# Shaping a minibinder against a Paenarthrobacter peroxiredoxin

Our target is a peroxiredoxin family protein from Paenarthrobacter: MIALDTTLPALDVNDASGNTLNLKDFAGQSSVLIYFMRTSTCQVCVNHVRDLGKHKAELDAHGITVLVAIPEGAEAVAKWQAKSGSPFIGISAPSGSTHAEFGLNKKIFGSMQETGVVLADASGRVRYTRSAVIATGAYNWEELYSAMKEHLPLAA

We start from this 85-residue minibinder: SLAELARRLRGPVRRIVRALRRGDEARVRRIVRRELRRIGPNEAGLEVLMRKMLEALARFPPRDAARYERTYRRIFAQSFDEVFQ

A model of the two together, with the target as the first chain:
């Protein structure tokens, strides 16, 4: 698992339209929240992303860009983005794995992708992490919101 | 304990293997879902189930073992999502 107070990796990712982003480029621009899905169709993960969407006002108030990491690659990102109705940006790595770069590994003999949440401040420093093998444990809004208040100033 | 779980899983593992050999995916799913509910959201316990299954399937000729493993892993992942949502 990526360690607190480390910097976001210099990782190129693509959105659903094929636009390239590098995660280090958010430093000096915006805080970043990354939700790491177990799979693009995992219902628990879909519900977590939907719950994050209910908190969009709080996320915006703290100047947070929200990314949703899809482990299955570009086609899955496009399908997820089109179907989800989510206001958040689906991403995948063009090669390798966003999950692996953040220390989220496959468990249970390769059958279960670890999932979780990473919050980085606007300087690119990791301030909160949560991970789980069983997706229900990957997300806790109250814990995340407490980290947002502690580490991220309100925008304005 | 994990040792008790491994002993208890001998019967269910045999039944899943038998169902896989028959191509009875509905029965594989039913047994897998029951065992997931009994183990619960416990990573160590789920690893025991997967390990015992992989060990059991490795005893077949490679082509058959690969086919049964693909079916089992697919049903396991689907059942996991349905049971623990």
């Amino acid at each position: 698992m990526i360690a607190l107070d480390t910097t976001l990796p210099a990782l190129d990712v693509n959105d659903a339209s094929g636009n390239t982003l590098n995660l280090k480029d958010f430093a000096g621009q915006s805080s970043v929240l990354i939700y790491f899905m177990r799979t693009s169709t995992c219902q628990v993960c879909v519900n977590h992303v939907r719950d994050l969407g209910k908190h969009k006002a709080e996320l915006d108030a703290h100047g947070i860009t929200v990314l949703v990491a899809i482990p299955e690659g570009a086609e899955a990102v496009a399908k997820w983005q089109a179907k989800s109705g989510s206001p958040f940006i689906g991403i995948s790595a063009p090669s390798g794995s966003t999950h692996a770069e953040f220390g989220l590994n496959k468990k249970i003999f390769g059958s279960m992708q670890e999932t979780g949440v990473v919050l980085a401040d606007a300087s690119g420093r990791v301030r909160y992490t949560r991970s789980a093998v069983i997706a229900t444990g990957a997300y806790n809004w109250e814990e995340l919101y407490s980290a947002m208040k502690e580490h991220l100033p309100l925008a304005a | 304990s994990l040792a008790e779980l491994a002993r208890r899983l001998r019967g269910p593992v045999r039944r899943i293997v038998r169902a896989l050999r028959r191509g009875d995916e509905a029965r594989v799913r039913r047994i897998v879902r029951r065992e997931l509910r009994r183990i619960g959201p416990n990573e160590a316990g789920l690893e025991v189930l997967m390990r015992k299954m992989l060990e059991a399937l490795a005893r077949f000729p490679p082509r058959d073992a690969a086919r049964y493993e693909r079916t089992y892993r697919r049903i396991f992942a689907q059942s996991f999502d349905e049971v623990f949502q």

Let's look at the site. A target loop presents hydrophobic Ile108, Phe109 and Met112, along with Ser111. Nearby lie the stretch from Val133 to Thr136 and a patch with Arg38, Cys42, Gln43 and Val44. The binder meets them mainly with its third and fourth helices.

Every structure and binding outcome here is computed rather than measured. Each step makes substitutions in the best design so far, which we call the parent sequence.

## Step 1: P41A + M50R + D81N + F84H

In predicted binding, the P41A + M50R + D81N + F84H variant falls far short of the parent sequence. It cannot be placed reliably, so we reason from the old contacts. The binder's Met50 rests on target Ile108 and Phe109, and its Asp81 pairs with target Arg38. Putting a charge on that hydrophobic patch and neutralizing the salt bridge could both hurt.

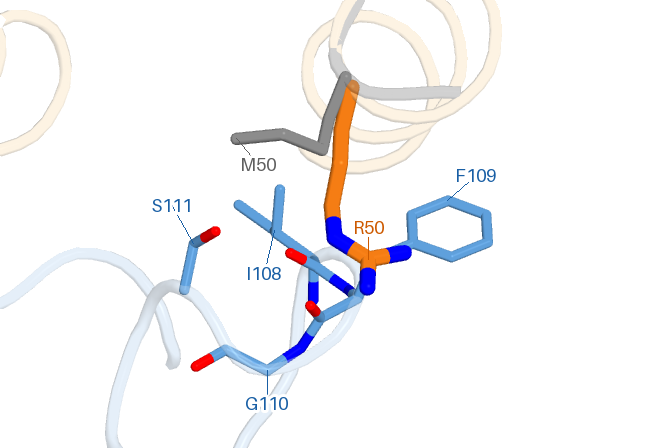
M50R laid onto the parent's pose, with the old side chain gray, the new one orange and target Ile108 to Ser111 blue. Each close-up shows one of several predicted models, with close polar atoms joined by dashes; the description keeps to bonds found in a majority of the models.

## Step 2: M50F + F84E

Assessed for binding, M50F + F84E is predicted to hold the target far more strongly than the parent sequence. On helix 3, Phe50 keeps methionine's partners and adds target Ser111. On helix 4, Phe84 only grazes target Val44 and Thr136, whereas Glu84 packs against both, forms a salt bridge with Arg38 and hydrogen-bonds to the backbone of Ala135 and Thr136.

A carboxylate plausibly suits that positive charge and those backbone amides, though we cannot divide the credit between the substitutions. We carry both forward.

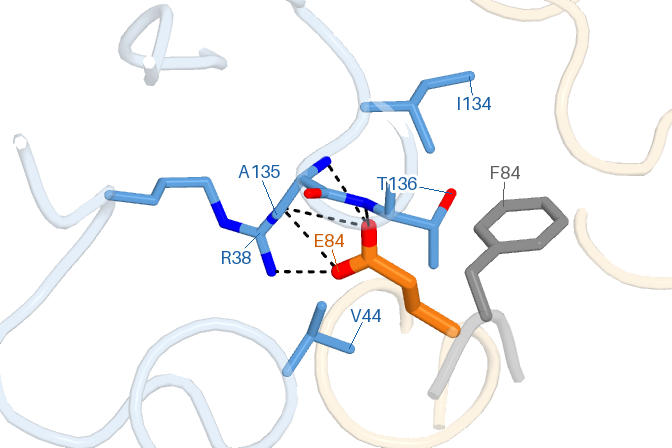
F84E beside target Arg38, Val44, Ala135 and Thr136.

## Step 3: F50Y + Q85L

Our model suggests that F50Y + Q85L greatly hinders recognition of the target. The binder's Tyr50 touches the same residues as phenylalanine, while its last residue trades packing on target Gln43 for a backbone hydrogen bond with Ala135. Meanwhile, binder Glu84 loses its salt bridge and binder Leu46 leaves target Ile108. Those losses may outweigh the new contacts, and we keep the parent.

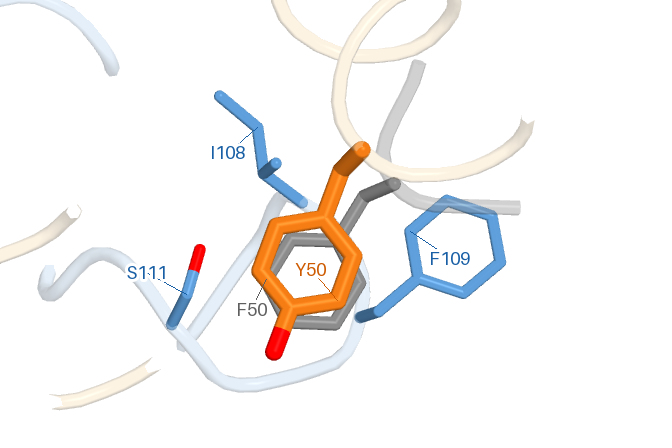
F50Y beside target Ile108, Phe109 and Ser111.

## Step 4: R51Q + R73A

Should we make R51Q + R73A, recognition is expected to deteriorate sharply. No dependable complex emerges. In the parent sequence, both arginines engage target Phe109: Arg51 packs against it from helix 3, and Arg73 hydrogen-bonds to its backbone from helix 4. Alanine's side chain cannot make that bond, which may explain the result.

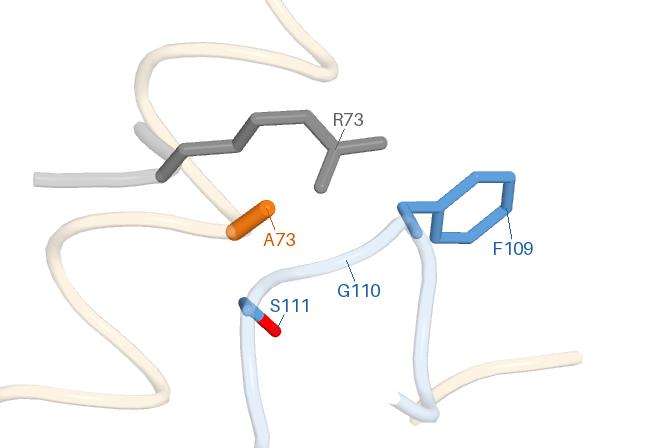
R73A beside target Phe109, Gly110 and Ser111.

## Step 5: R51I + R73I

As for R51I + R73I, predicted binding suffers badly. Again the binder's placement is uncertain. Isoleucine offers hydrophobic bulk near target Phe109, but no side-chain donor for its backbone carbonyl. Bulk alone seems a poor replacement for this pair of arginines.

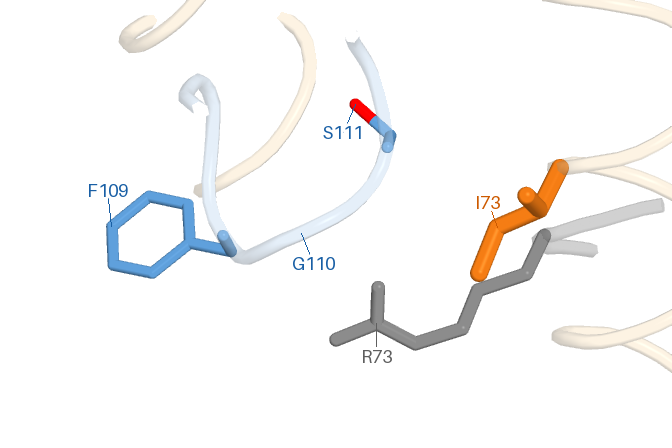
R73I facing target Phe109, Gly110 and Ser111.

## Step 6: E47Y + R73Y

Were the binder to take on E47Y + R73Y, the modelled result would be a large loss of binding. We have no trustworthy pose, but in the parent both binder positions meet target Phe109, Glu47 through packing. Tyrosine can donate a hydrogen bond, yet its rigid ring may lack arginine's flexible reach, and two new rings could crowd the loop.

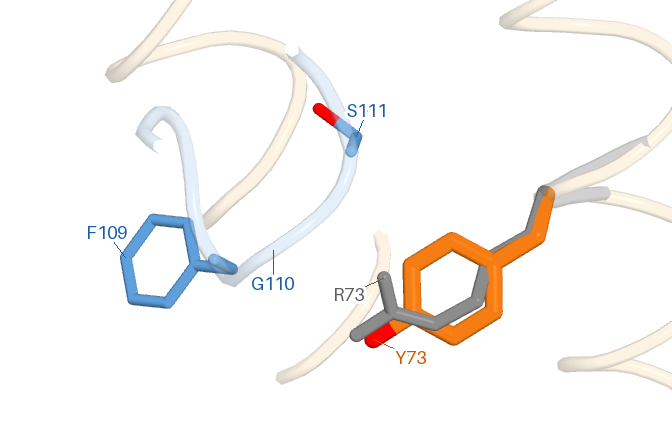
R73Y laid onto the parent's pose, near target Phe109, Gly110 and Ser111.

## Step 7: P62G + Y72F + F80H + E84F

The P62G + Y72F + F80H + E84F variant underperforms the parent sequence in computed binding. Binder positions 62 and 72 have no lasting target contact, before or after. His80 retains target Met112 and Ile134 but loses Arg38. Phe84 merely brushes the target, giving up glutamate's salt bridge and hydrogen bonds. That is a likely cost, although glycine might also loosen helix 4.

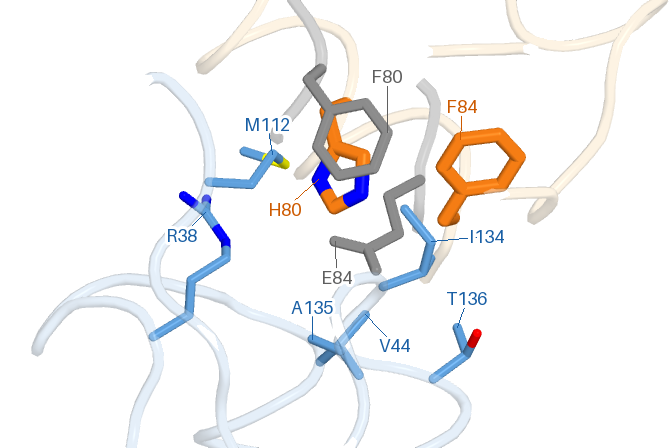
E84F and F80H near target Arg38, Met112 and Ile134 to Thr136.

## Step 8: E47G + E84M

When we assess E47G + E84M, predicted binding is far weaker than the parent's. With no clear pose, we can only infer why. Glycine removes the side chain lying against target Phe109 and may destabilize helix 3. Methionine has roughly glutamate's length but no charge to offer target Arg38.

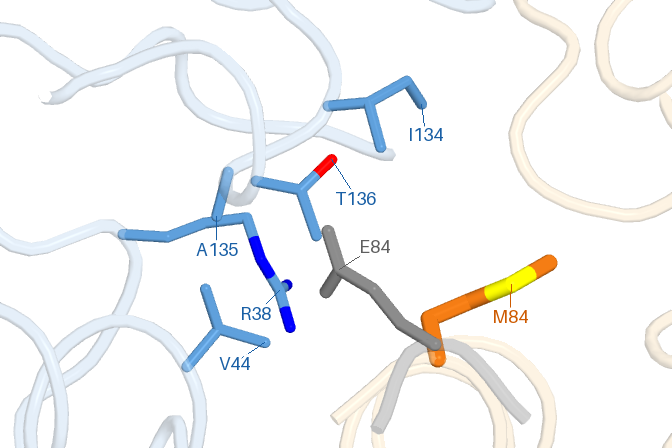
E84M beside target Arg38, Val44, Ala135 and Thr136.

## Step 9: E43V + F80K + D81Q + E84L

Our model suggests that E43V + F80K + D81Q + E84L strongly impairs recognition. The binder's Val43 keeps target Val133 and exchanges Ile108 for Ile134. Its Lys80 stays on target Met112 and bonds to the Ser111 backbone, but its Gln81 and Leu84 hardly reach the target. Notice that both salt bridges to target Arg38 vanish just as a positive charge arrives nearby, probably a poor electrostatic match.

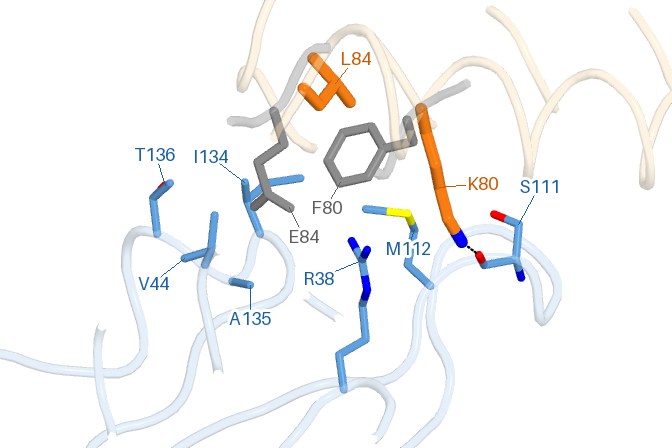
E84L and F80K near target Arg38, Ser111, Met112 and Ile134.

## Step 10: R73Y + F80Y + E84D + Q85T

Should R73Y + F80Y + E84D + Q85T be made, predicted recognition will worsen greatly. The complex is too uncertain to read. The binder's Asp84 keeps its charge, but may be too short to span target Arg38 and the Ala135 backbone. We cannot single it out, since the binder also loses Arg73, adds a hydroxyl near target Met112 and shortens the side chain facing target Gln43.

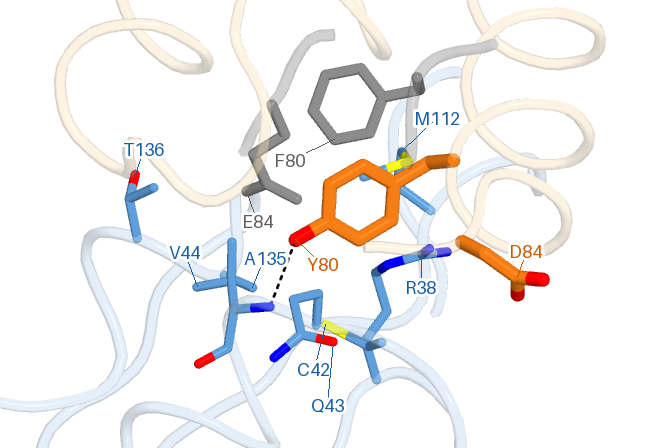
F80Y and E84D near target Arg38, Met112, Ala135 and Thr136.

## Step 11: E43R + R73A + F80T + Q85E

With E43R + R73A + F80T + Q85E, modelled binding suffers heavily. No convincing arrangement appears. The binder again gives up Arg73's hydrogen bond, and threonine is small and polar for a position against target Met112 and Ile134. Either could matter, as could the altered charges at binder positions 43 and 85. Our parent sequence is still the one from step 2.

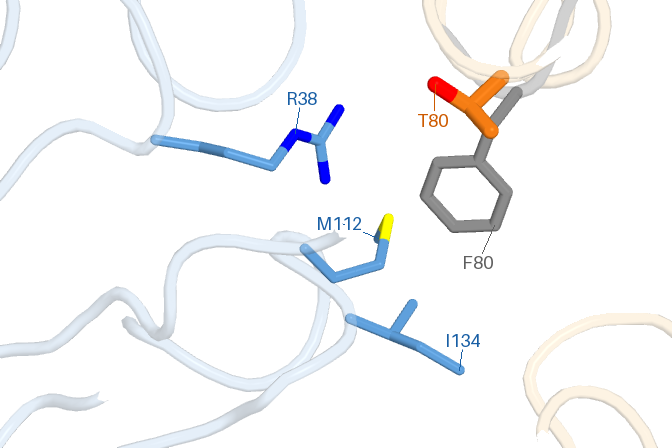
F80T laid onto the parent's pose, near target Arg38, Met112 and Ile134.

## Step 12: P41Q + F80M

Were the binder to adopt P41Q + F80M, we would expect improved binding. In the binder loop before helix 3, Pro41 only skims target Ile134, while Gln41 packs on Ile134 and Thr136 and hydrogen-bonds to the latter. Met80 keeps target Met112 but lets go of Arg38 and Ile134.

Glutamine's amide may supply the gain while methionine preserves enough hydrophobic packing, though neither is tested alone. Both join the parent sequence.

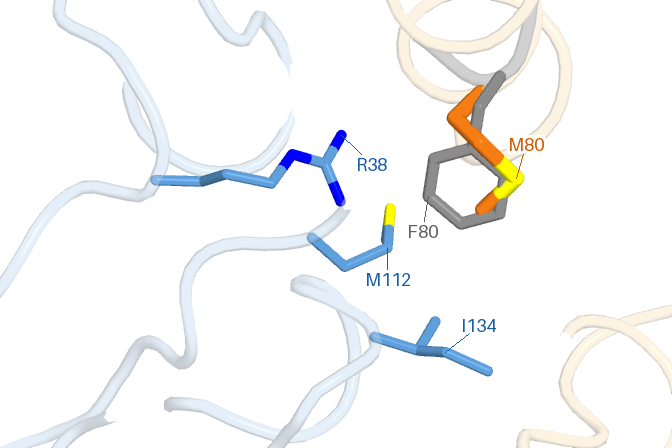
F80M beside target Arg38, Met112 and Ile134.

## Step 13: L46I + R51Q + Y72F + D81E

In predicted binding, L46I + R51Q + Y72F + D81E outperforms the parent sequence. The binder's Ile46 keeps target Ile108 and Ile134, its Gln51 keeps Phe109, and its Phe72 still has no steady contact. Glu81 loses aspartate's salt bridge and only grazes target Arg38, Thr39 and Cys42.

The contacts do not explain this gain. Still, R51Q is tolerated here, which points toward R73A as the trouble in step 4. We carry all four forward.

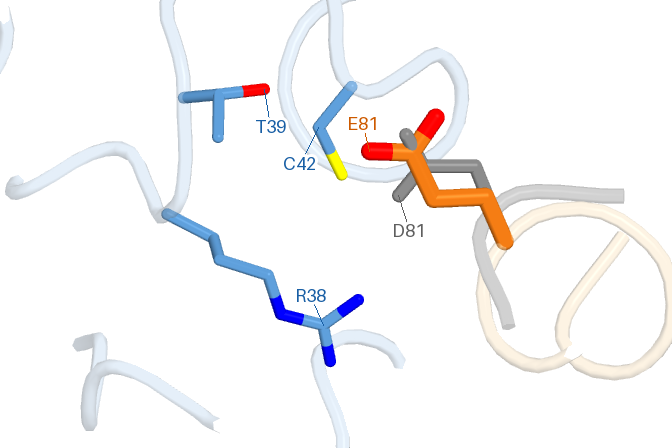
D81E beside target Arg38, Thr39 and Cys42.

## Step 14: F50P + Q51R

Assessed against the new parent, F50P + Q51R is predicted to bind far less strongly. The binder's Arg51 lies against target Phe109, as in earlier parents. Its Pro50 keeps target Ile108 and Phe109 but loses Ser111, and its Ile46 comes off Ile108. Proline is the likelier cause, since it removes the aromatic surface and tends to distort a helix.

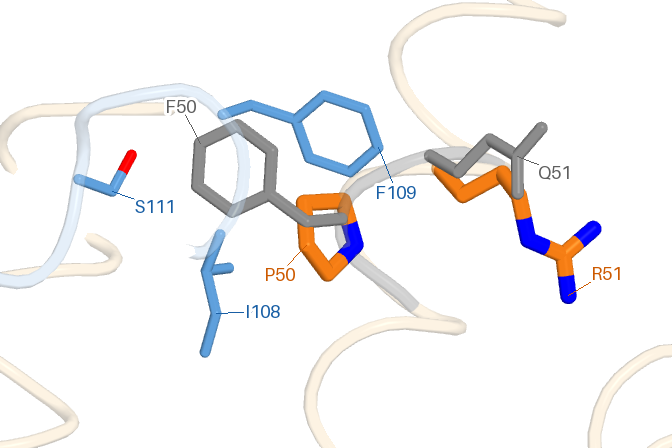
F50P and Q51R beside target Ile108, Phe109 and Ser111.

## Step 15: F50I + E81R

Our model suggests that F50I + E81R severely hinders recognition, and it offers no reliable pose. Isoleucine may cover target Ile108 and Phe109 less well than a flat ring does, and the binder's Arg81 may repel target Arg38. We keep neither substitution.

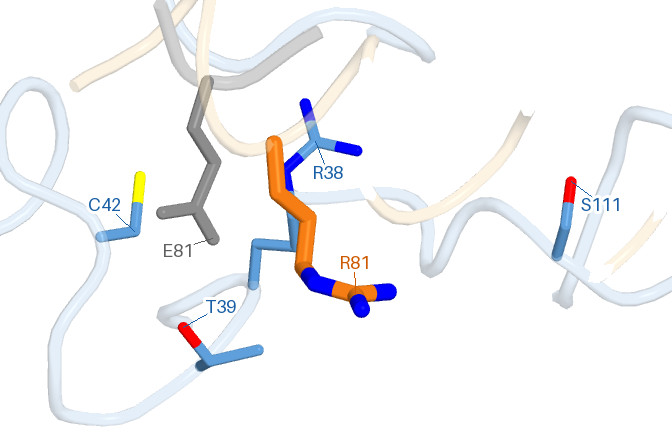
E81R near target Arg38, Thr39, Cys42 and Ser111.

## What this target wants

The best design comes from step 13, carries P41Q + L46I + M50F + R51Q + Y72F + F80M + D81E + F84E, and is predicted to bind far better than the start, with a confidently modelled interface: SLAELARRLRGPVRRIVRALRRGDEARVRRIVRRELRRIGQNEAGIEVLFQKMLEALARFPPRDAARYERTFRRIFAQSMEEVEQ

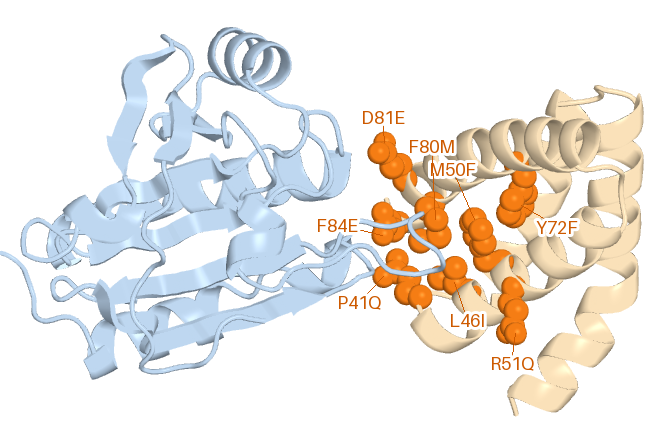
The final complex, with the target pale blue, the binder pale orange and side chains that differ from the start as orange spheres.

Because substitutions always come in groups, our lessons about single positions are inferences. First, the predictions favor covering target Ile108 and Phe109 with helix 3: phenylalanine at binder position 50, aliphatic side chains at 46 and 54, and support from Glu47 and Gln51.

Second, they favor two polar anchors on helix 4. Arg73 bonds to the target's Phe109 backbone, and Glu84 reaches target Arg38 and the Ala135 backbone. Every variant replacing either fares worse, whereas the salt bridge from binder position 81 appears dispensable.

Finally, they favor hydrophobic Phe76 and Met80 against target Met112, and a hydrogen-bonding Gln41 beside target Thr136. In the binder, they argue against proline, arginine, tyrosine or isoleucine at 50, polar side chains at 80, and positive charge facing the target's Arg38.